Sequence edits in a minibinder designed against PilP

The target was the pilus assembly protein PilP from Rhodobacterales, possibly a single domain of it. The site comprised several β-strands and their adjoining loops.

Target sequence: MTQMNAGGTTPPNVASKATTRVPMSKNRPMVIGIFGPENDLTALVRLPGGKTTKVQRGERLTGKQVVRIDSEGLVLARGGREERLALP

Starting sequence of the 92-residue binder: GVLSLPVKDKDGNEYVLVIPKSKNLFKEIKELIKAIVEAAYPKGHVIKILFEIFKTLIKDLIKNYKEYKDLSPSKEELEEMLKIIEELEKKQ

The predicted pose of the binder on its target:
Amino acid sequence: MTQMNAGGTTPPNVASKATTRVPMSKNRPMVIGIFGPENDLTALVRLPGGKTTKVQRGERLTGKQVVRIDSEGLVLARGGREERLALP
Amino acid sequence: GVLSLPVKDKDGNEYVLVIPKSKNLFKEIKELIKAIVEAAYPKGHVIKILFEIFKTLIKDLIKNYKEYKDLSPSKEELEEMLKIIEELEKKQ
Repeated sequence: MTQMNAGGTTPPNVASKATTRVPMSKNRPMVIGIFGPENDLTALVRLPGGKTTKVQRGERLTGKQVVRIDSEGLVLARGGREERLALP
Repeated sequence: GVLSLPVKDKDGNEYVLVIPKSKNLFKEIKELIKAIVEAAYPKGHVIKILFEIFKTLIKDLIKNYKEYKDLSPSKEELEEMLKIIEELEKKQ
């Protein structure tokens, strides 16, 4: 049942707490902002070397393809595997 | 957490801006404008959308300055930020 929180339990103590996405890898880009019309968002990303670039769906980032951008971050894919980069 | 700001332009088009939430919101907006200029300047309509979003946000903060004064730069700094955005917009 858990979580049911859809929940949760009774008090909605929700937690948007966890954001443990810490960019610990030196090759991992960091999403620093997202903007645009909701069906065509652009993400601003800081690369590990400190440069900033923008990406839209269909473009490549660090050798991976950006397959989705939403209000929480973006999803990269390579080789059939997906990974998510979220705003910090 | 994040701050998500819906914006609508004068033609009714809807956009959103999502940025990290911070006590220094105007520092974050300033760094974001700088990053966008570095990443996307001189390209097209994306930068126009961003200029409209930031102009609308800063004009609202100037209009309601007393309600945000503990969290925002001085009114003069807001007016300077608007001027910088307008100058960058002219270069498009």

Initially, Val16 and Val18 in the binder's third strand formed backbone hydrogen bonds with target Gly36 and Ile34. The binder's first helix lay against target Leu44, and its second reached target Phe35. Each variant was made from the best design so far, termed the parent sequence. All structures and binding effects described here were computed, and none is an experimental finding.

Variant 1 combined Glu28Asn, Leu32Phe and Pro42Glu. Of the replaced residues, only first-helix Leu32 had a steady contact, with target Leu44. Swapping in these edits gave a stronger predicted binder, which became the parent sequence. Phe32 covered target Gly33, Ile34, Phe35 and Leu44, and binder Glu38 gained a hydrogen bond to target Thr52. Broader packing may have helped, although no edit was tested alone.

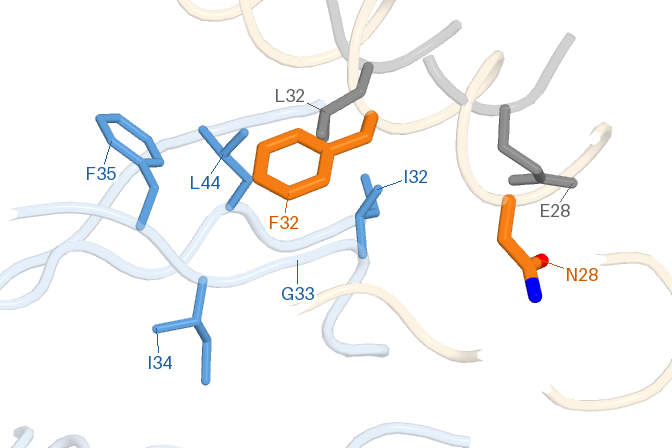
Leu32Phe and Glu28Asn near target Ile32, Phe35 and Leu44, with old side chains gray, new ones orange and target residues blue. Each close-up shows one of several predicted models, with close polar atoms joined by dashes; the text counts only contacts that most of the models share.

Variant 2 carried Leu17Val, Val18Ala and Pro20Asp in the third strand and Tyr41Lys in a loop. Leu17 had grazed target Ile34 and Phe35, Val18 and Pro20 had shared target Leu87, and Tyr41 had met target Phe35 and Lys54. After these edits, the binder showed a large loss in predicted affinity. No reliable complex emerged, possibly because too much nonpolar surface had been removed.

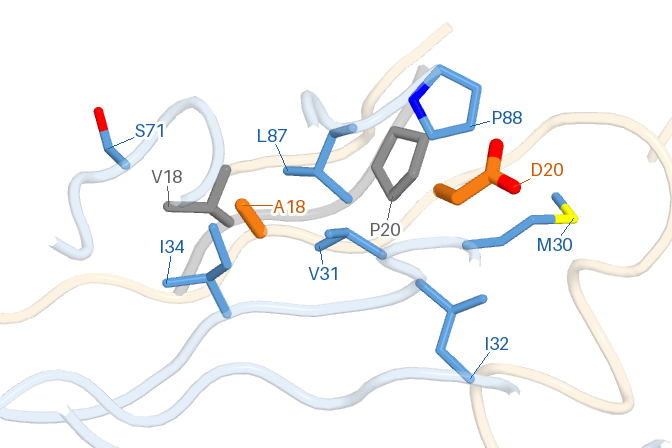
Val18Ala and Pro20Asp near target Ile34, Ser71, Leu87 and Pro88.

Variant 3 introduced Leu17His, Phe32Val and Ala35Leu. Leu17 and Phe32 had bordered target Ile34 and Phe35, while first-helix Ala35 had rested against target Ile32 and Leu44. The edits left the design a much weaker predicted binder. Its placement was uncertain, but shrinking one helix side chain while enlarging another could have spoiled the fit.

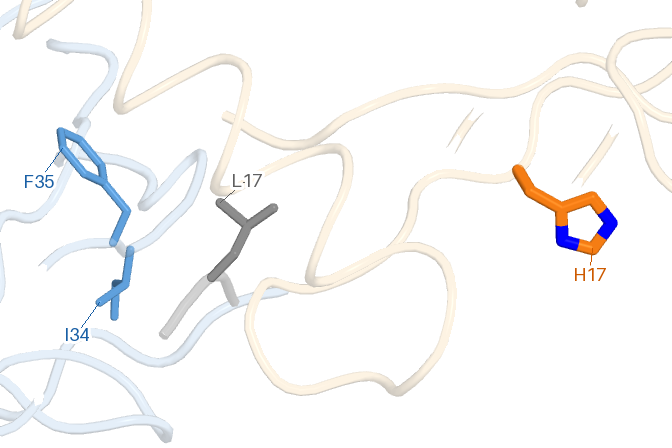
Leu17His, overlaid on the parent's pose, near target Ile34 and Phe35.

Variant 4 combined Ser22Leu, Ile36Leu and Val46Ser. First-helix Ile36 had contacted target Leu44, while loop Ser22 and second-helix Val46 had brushed target Pro88 and Phe35, respectively. When these edits were made, predicted binding went down sharply. No dependable structure was available to explain the decline.

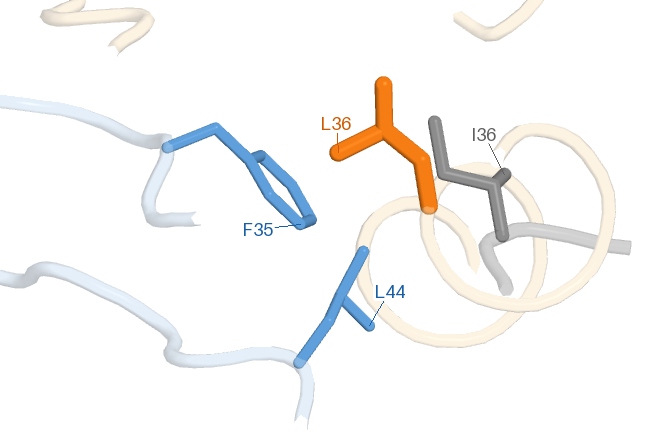
Ile36Leu, overlaid on the parent's pose, near target Phe35 and Leu44.

Variant 5 carried Leu17Phe, Glu38Ala and Tyr41Gly. Leu17 had made only glancing contacts, binder Glu38 had hydrogen-bonded to target Thr52, and Tyr41 had touched target Phe35 and Lys54. The predicted affinity conferred by these edits trailed far behind the parent's. Phe17 reached target Phe35, but Ala38 and Gly41 made no lasting contacts, a loss that perhaps outweighed the new aromatic packing.

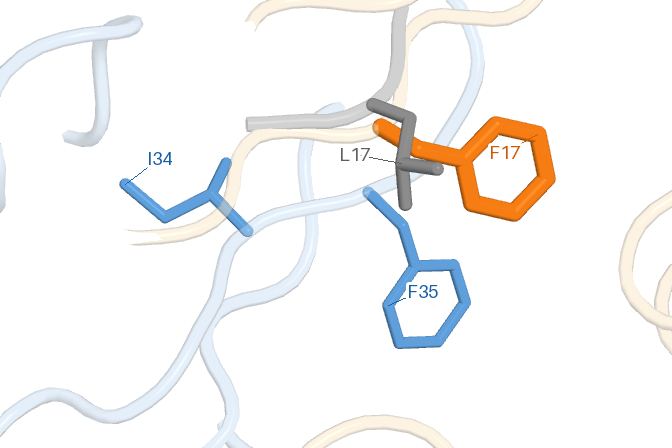
Leu17Phe beside target Ile34 and Phe35.

Variant 6 introduced Pro20Phe, Ala35Ile, Ala39Trp and Val46Glu. Pro20 had met target Leu87 and Pro88, Ala35 target Ile32 and Leu44, and first-helix Ala39 target Thr52 and Thr53; Val46 had skimmed target Phe35. Swapping in this set produced a far weaker predicted binder. It could not be placed reliably, perhaps because bulky replacements for the alanines held the helix off the target.

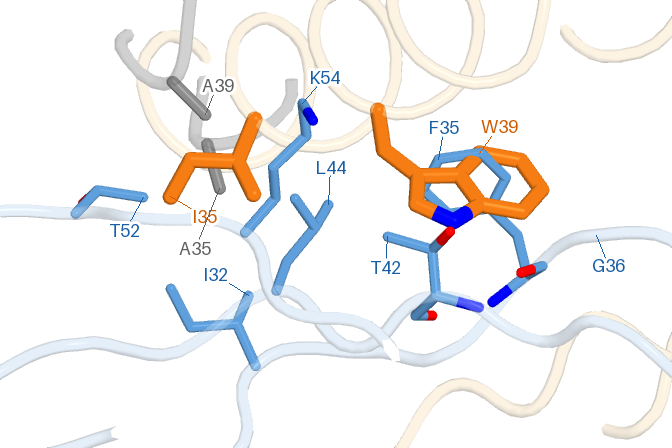
Ala39Trp and Ala35Ile, overlaid on the parent's pose, near target Phe35, Leu44, Thr52 and Lys54.

Variant 7 combined Glu31Gly, Phe32Leu, Ala35Ser and Asp60Asn. First-helix Glu31 had formed a salt bridge with target Arg46, Phe32 and Ala35 had shared target Leu44, and second-helix Asp60 had lacked a target partner. After these edits, computed affinity showed a steep loss. The binding geometry was unresolved, but glycine cannot form the salt bridge and may also have loosened the helix.

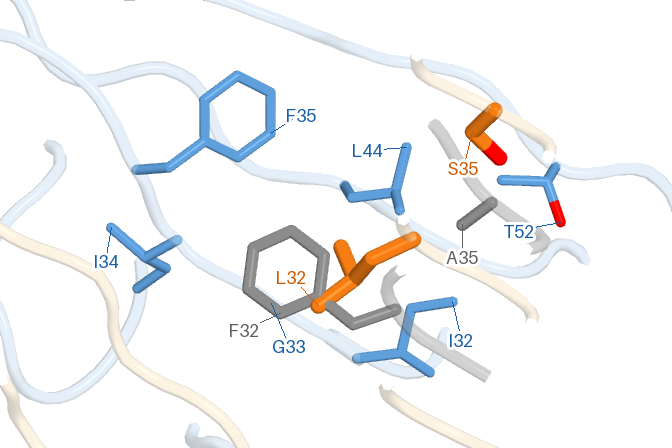
Phe32Leu and Ala35Ser near target Ile32, Phe35, Leu44 and Thr52.

Variant 8 carried Val2Ala, Glu14Lys, Phe32Leu and Ala39Thr. First-strand Val2 had contacted target Leu87, and third-strand Glu14 had grazed target Pro37. Phe32 had covered target Gly33 through Phe35 and Leu44, and Ala39 target Thr52 and Thr53. The edits left the design a much stronger predicted binder, and it became the parent sequence.

Lys14 lay against target Glu38 and formed a backbone hydrogen bond with it, while Leu32 retained target Gly33, Phe35 and Leu44. Ala2 and Thr39 touched the target only lightly, and binder Val16 and Pro20 gained target Leu41 and Ile32, respectively. Longer strand pairing and a positive charge beside an acidic loop plausibly contributed. Phe32Leu had also appeared in variant 7, so the accompanying edits evidently mattered.

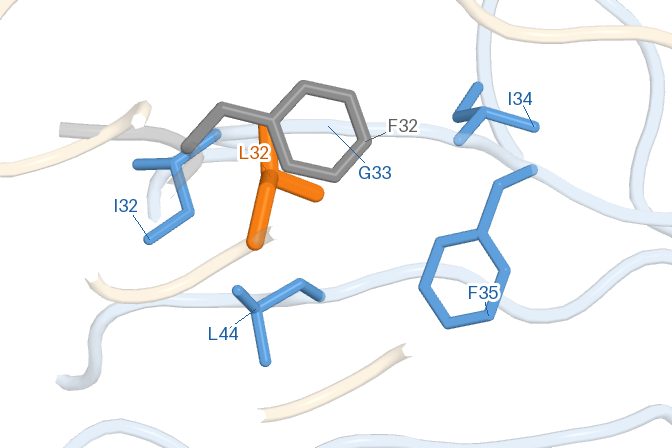
Phe32Leu near target Gly33, Phe35 and Leu44.

Variant 9 introduced Pro20Asp, Lys27Glu and Leu32Phe. Pro20 had contacted target Ile32 and Pro88, first-helix Lys27 the like-charged target Arg46, and Leu32 the patch around target Phe35. With these edits made, modelled binding fell steeply. Asp20 added a backbone hydrogen bond to target Ile32 and Phe32 reached target Ile34, but Glu27 found no partner, and binder Glu31 lost its bonds to target Arg46 and Thr52. Those losses, or placing aspartate against nonpolar residues, may have been responsible.

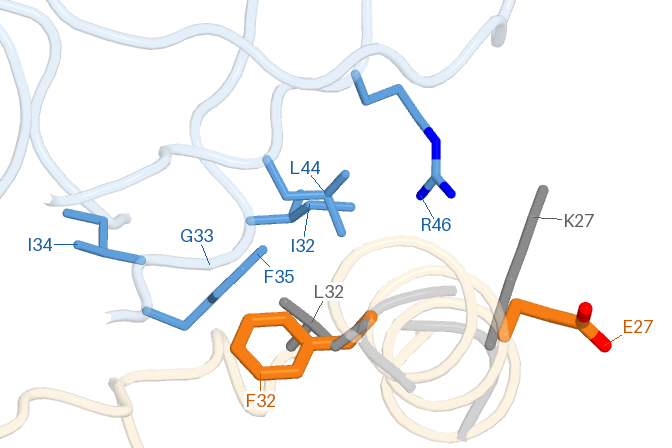
Leu32Phe and Lys27Glu near target Phe35, Leu44 and Arg46.

Variant 10 combined Val18Thr, Asn28Gln and Glu31Leu. Val18 had touched target Ser71, while first-helix Asn28 and Glu31 had both bonded to target Arg46 and rested on target Ile32. The resulting predicted affinity fell far short of the parent's. The binder shifted, and although Thr18 hydrogen-bonded to the backbone of target Ser71, Gln28 and Leu31 disengaged. This suggested that the polar network around Arg46 helped position the helix.

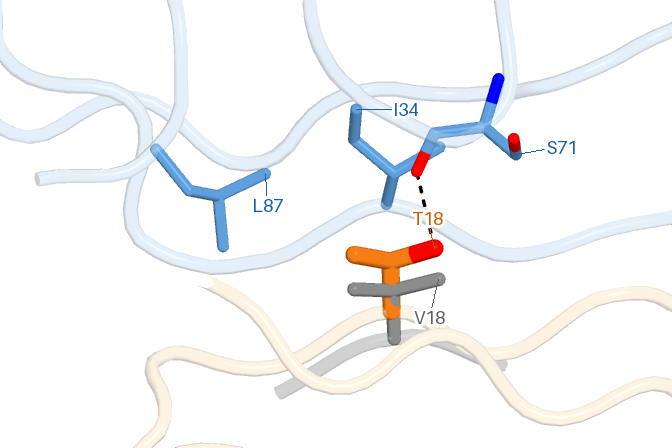
Val18Thr near target Ile34, Ser71 and Leu87.

Variant 11 carried Ser4Gly, Val18Ala and Leu32Phe. First-strand Ser4 had no persistent contact, Val18 had met target Ile34 and Ser71, and Leu32 target Gly33, Phe35 and Leu44. Swapping in these residues gave a weaker predicted binder. Ala18 kept the backbone bond but lost target Ser71, while Phe32 added target Ile34. Reduced strand packing or the flexibility of glycine could have cost more than the ring supplied.

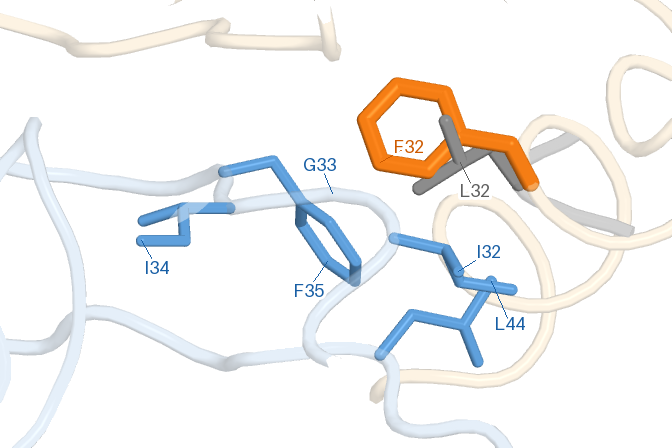
Leu32Phe near target Gly33, Ile34, Phe35 and Leu44.

Variant 12 introduced Ala2Leu, Lys27Met, Glu31Asp and Leu50Gln. Ala2 had brushed target Leu87, Lys27 had met target Arg46, Glu31 target Ile32, Arg46 and Thr52, and second-helix Leu50 target Gly36. After these edits, the binder showed a large predicted loss in affinity. Leu2 and Gln50 had no stable contacts, and Met27 only grazed Arg46. Asp31 preserved the salt bridge alone, suggesting that glutamate's reach mattered as well as its charge.

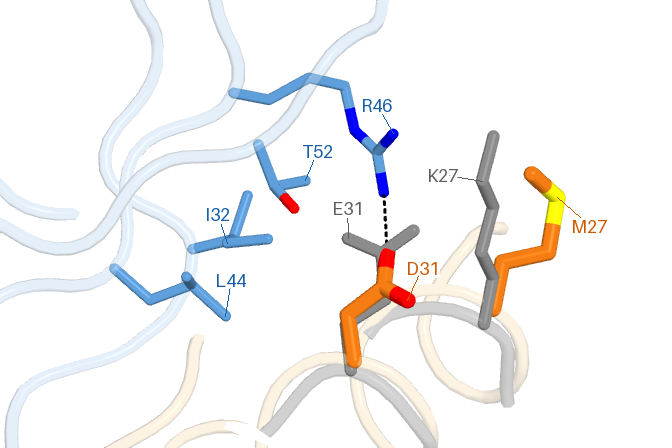
Glu31Asp and Lys27Met near target Ile32, Arg46 and Thr52.

Variant 13 combined Lys27Glu, Asn28Thr, Tyr41Lys and Val46Asp. Lys27 and Asn28 had contacted target Arg46, Tyr41 target Phe35 and Pro37, and Val46 the same proline. The edits left the design a far weaker predicted binder. Thr28 stayed on target Ile32 without bonding to Arg46, and the other new residues made no sustained contact. Charged side chains probably suited the nonpolar Phe35 and Pro37 surface poorly.

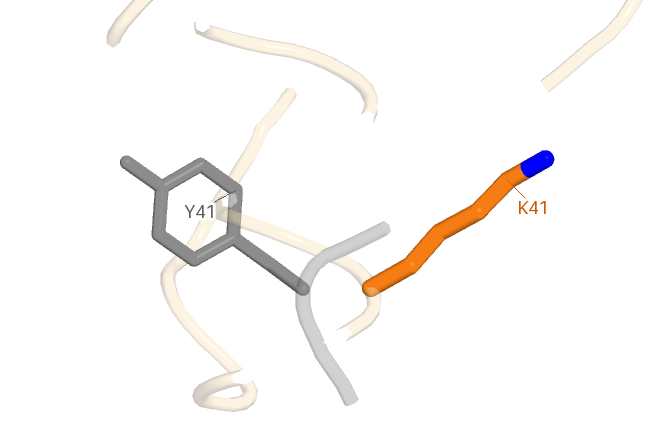
Tyr41Lys, with the parent overlaid on the variant's pose and no target residue near enough to be drawn.

Variant 14 carried Tyr15Ile, Leu17Ile, Val18Leu and Glu38Leu. Third-strand Tyr15 and Val18 had contacted target Pro37 and Ser71, while Leu17 had skimmed target Ile34 and Phe35, and binder Glu38 target Lys54. When these edits were made, expected binding dropped greatly. Ile15, Leu18 and Leu38 added packing, but Lys14 exchanged its backbone bond to target Glu38 for a salt bridge, and Tyr41 left target Phe35 and Pro37. Extra nonpolar contact apparently could not offset those losses.

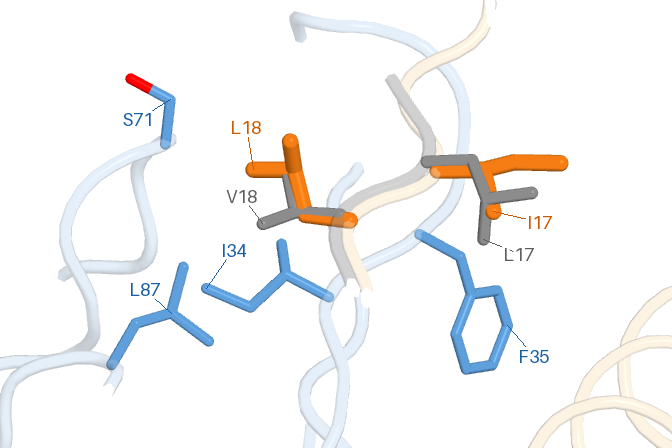
Val18Leu and Leu17Ile near target Ile34, Phe35, Ser71 and Leu87.

Variant 15 introduced Lys14Phe, Pro20Glu, Lys27Ile and Glu38Leu. Lys14 had paired with target Glu38, Pro20 had met target Ile32 and Pro88, and Lys27 target Arg46; binder Glu38 had grazed target Lys54. The computed affinity conferred by this set lay far below the parent's. No trustworthy complex was obtained, so the cause remained unclear.

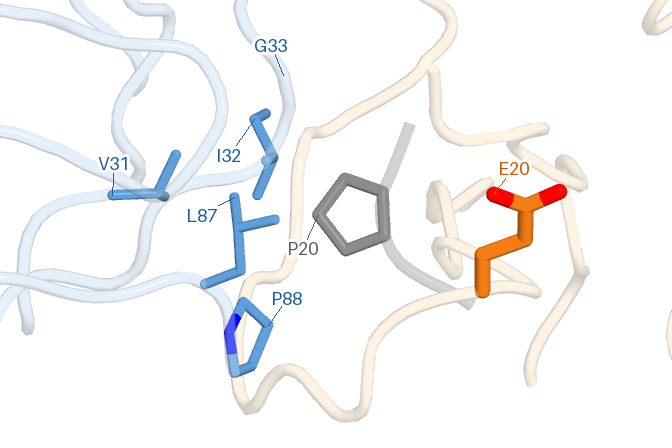
Pro20Glu, overlaid on the parent's pose, near target Ile32, Leu87 and Pro88.

Variant 16 combined Lys14Glu, Val18Thr, Pro20Asp and Glu31Leu, at positions whose target partners had included Glu38, Ser71, Pro88 and Arg46, respectively. Swapping in these edits made a much weaker predicted binder. Thr18 and Asp20 added hydrogen bonds to the target backbone, but Glu14 lost its backbone bond and sat beside the like-charged target Glu38. Binder Leu31 and Asn28 made no bonds to target Arg46. Repulsion and the broken polar network probably both contributed.

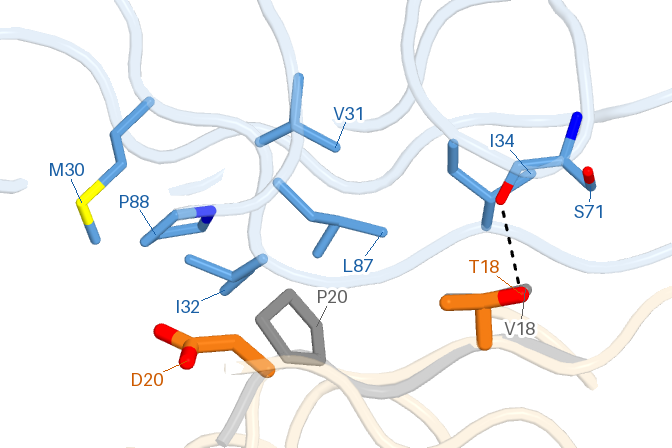
Pro20Asp and Val18Thr near target Ile32, Ile34, Ser71 and Pro88.

Variant 17 carried Lys14Gln, Leu17Ile, Val18Thr and Pro20Asp, all in the strand that had run along target Glu38, Ile34 and Ile32. After these edits, predicted affinity showed a large loss relative to the parent sequence. Asp20 bonded to the backbone of target Ile32, and Thr18 met target Leu87. However, Gln14 lacked the backbone bond to target Glu38, and binder Tyr41 and Val46 left target Pro37, suggesting a poorer fit around that loop.

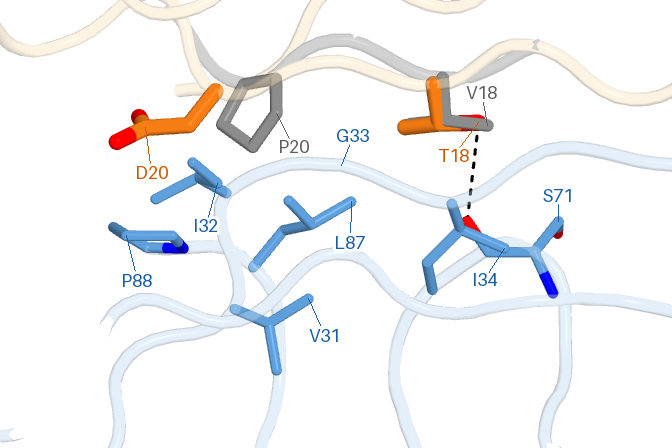
Pro20Asp and Val18Thr beside target Ile32, Ile34, Leu87 and Pro88.

The best design was variant 8, which was predicted to bind far more strongly than the starting design. It retained Val2Ala, Glu14Lys, Glu28Asn, Ala39Thr and Pro42Glu, with position 32 restored to leucine.

Final sequence: GALSLPVKDKDGNKYVLVIPKSKNLFKNIKELIKAIVETAYEKGHVIKILFEIFKTLIKDLIKNYKEYKDLSPSKEELEEMLKIIEELEKKQ

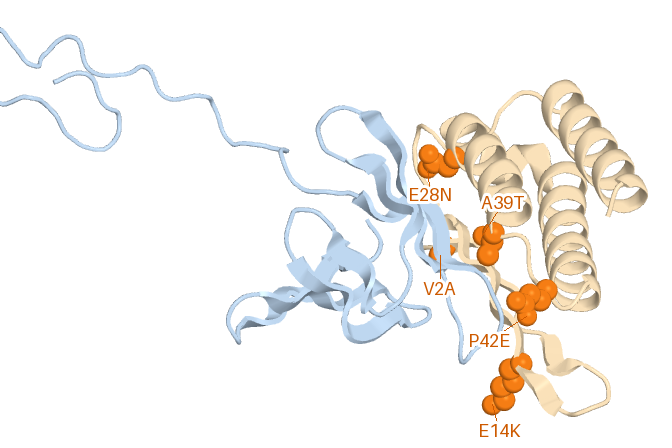
The final complex, with the target pale blue, the binder pale orange and side chains that differ from the start shown as orange spheres.

Because edits always came in groups, preferences at single positions remained inferences. The predictions favored a binder strand pairing through Lys14, Val16 and Val18 with the backbone of target Glu38, Gly36 and Ile34, followed by nonpolar Pro20 against target Ile32 and Pro88. In the first helix, they favored polar Asn28 and the long acidic Glu31 facing target Arg46, with aliphatic Leu32 and Ile36 and small Ala35 over the target's Phe35 and Leu44 patch. Aromatic Tyr15 and Tyr41 and nonpolar Val46 and Leu50 of the binder covered target Phe35 through Pro37. The predictions disfavored binders with charges at positions 20, 41 or 46, bulk at position 35, or replacements for Val18 or Glu31, as well as added contacts that came at the expense of strand pairing or the network around target Arg46.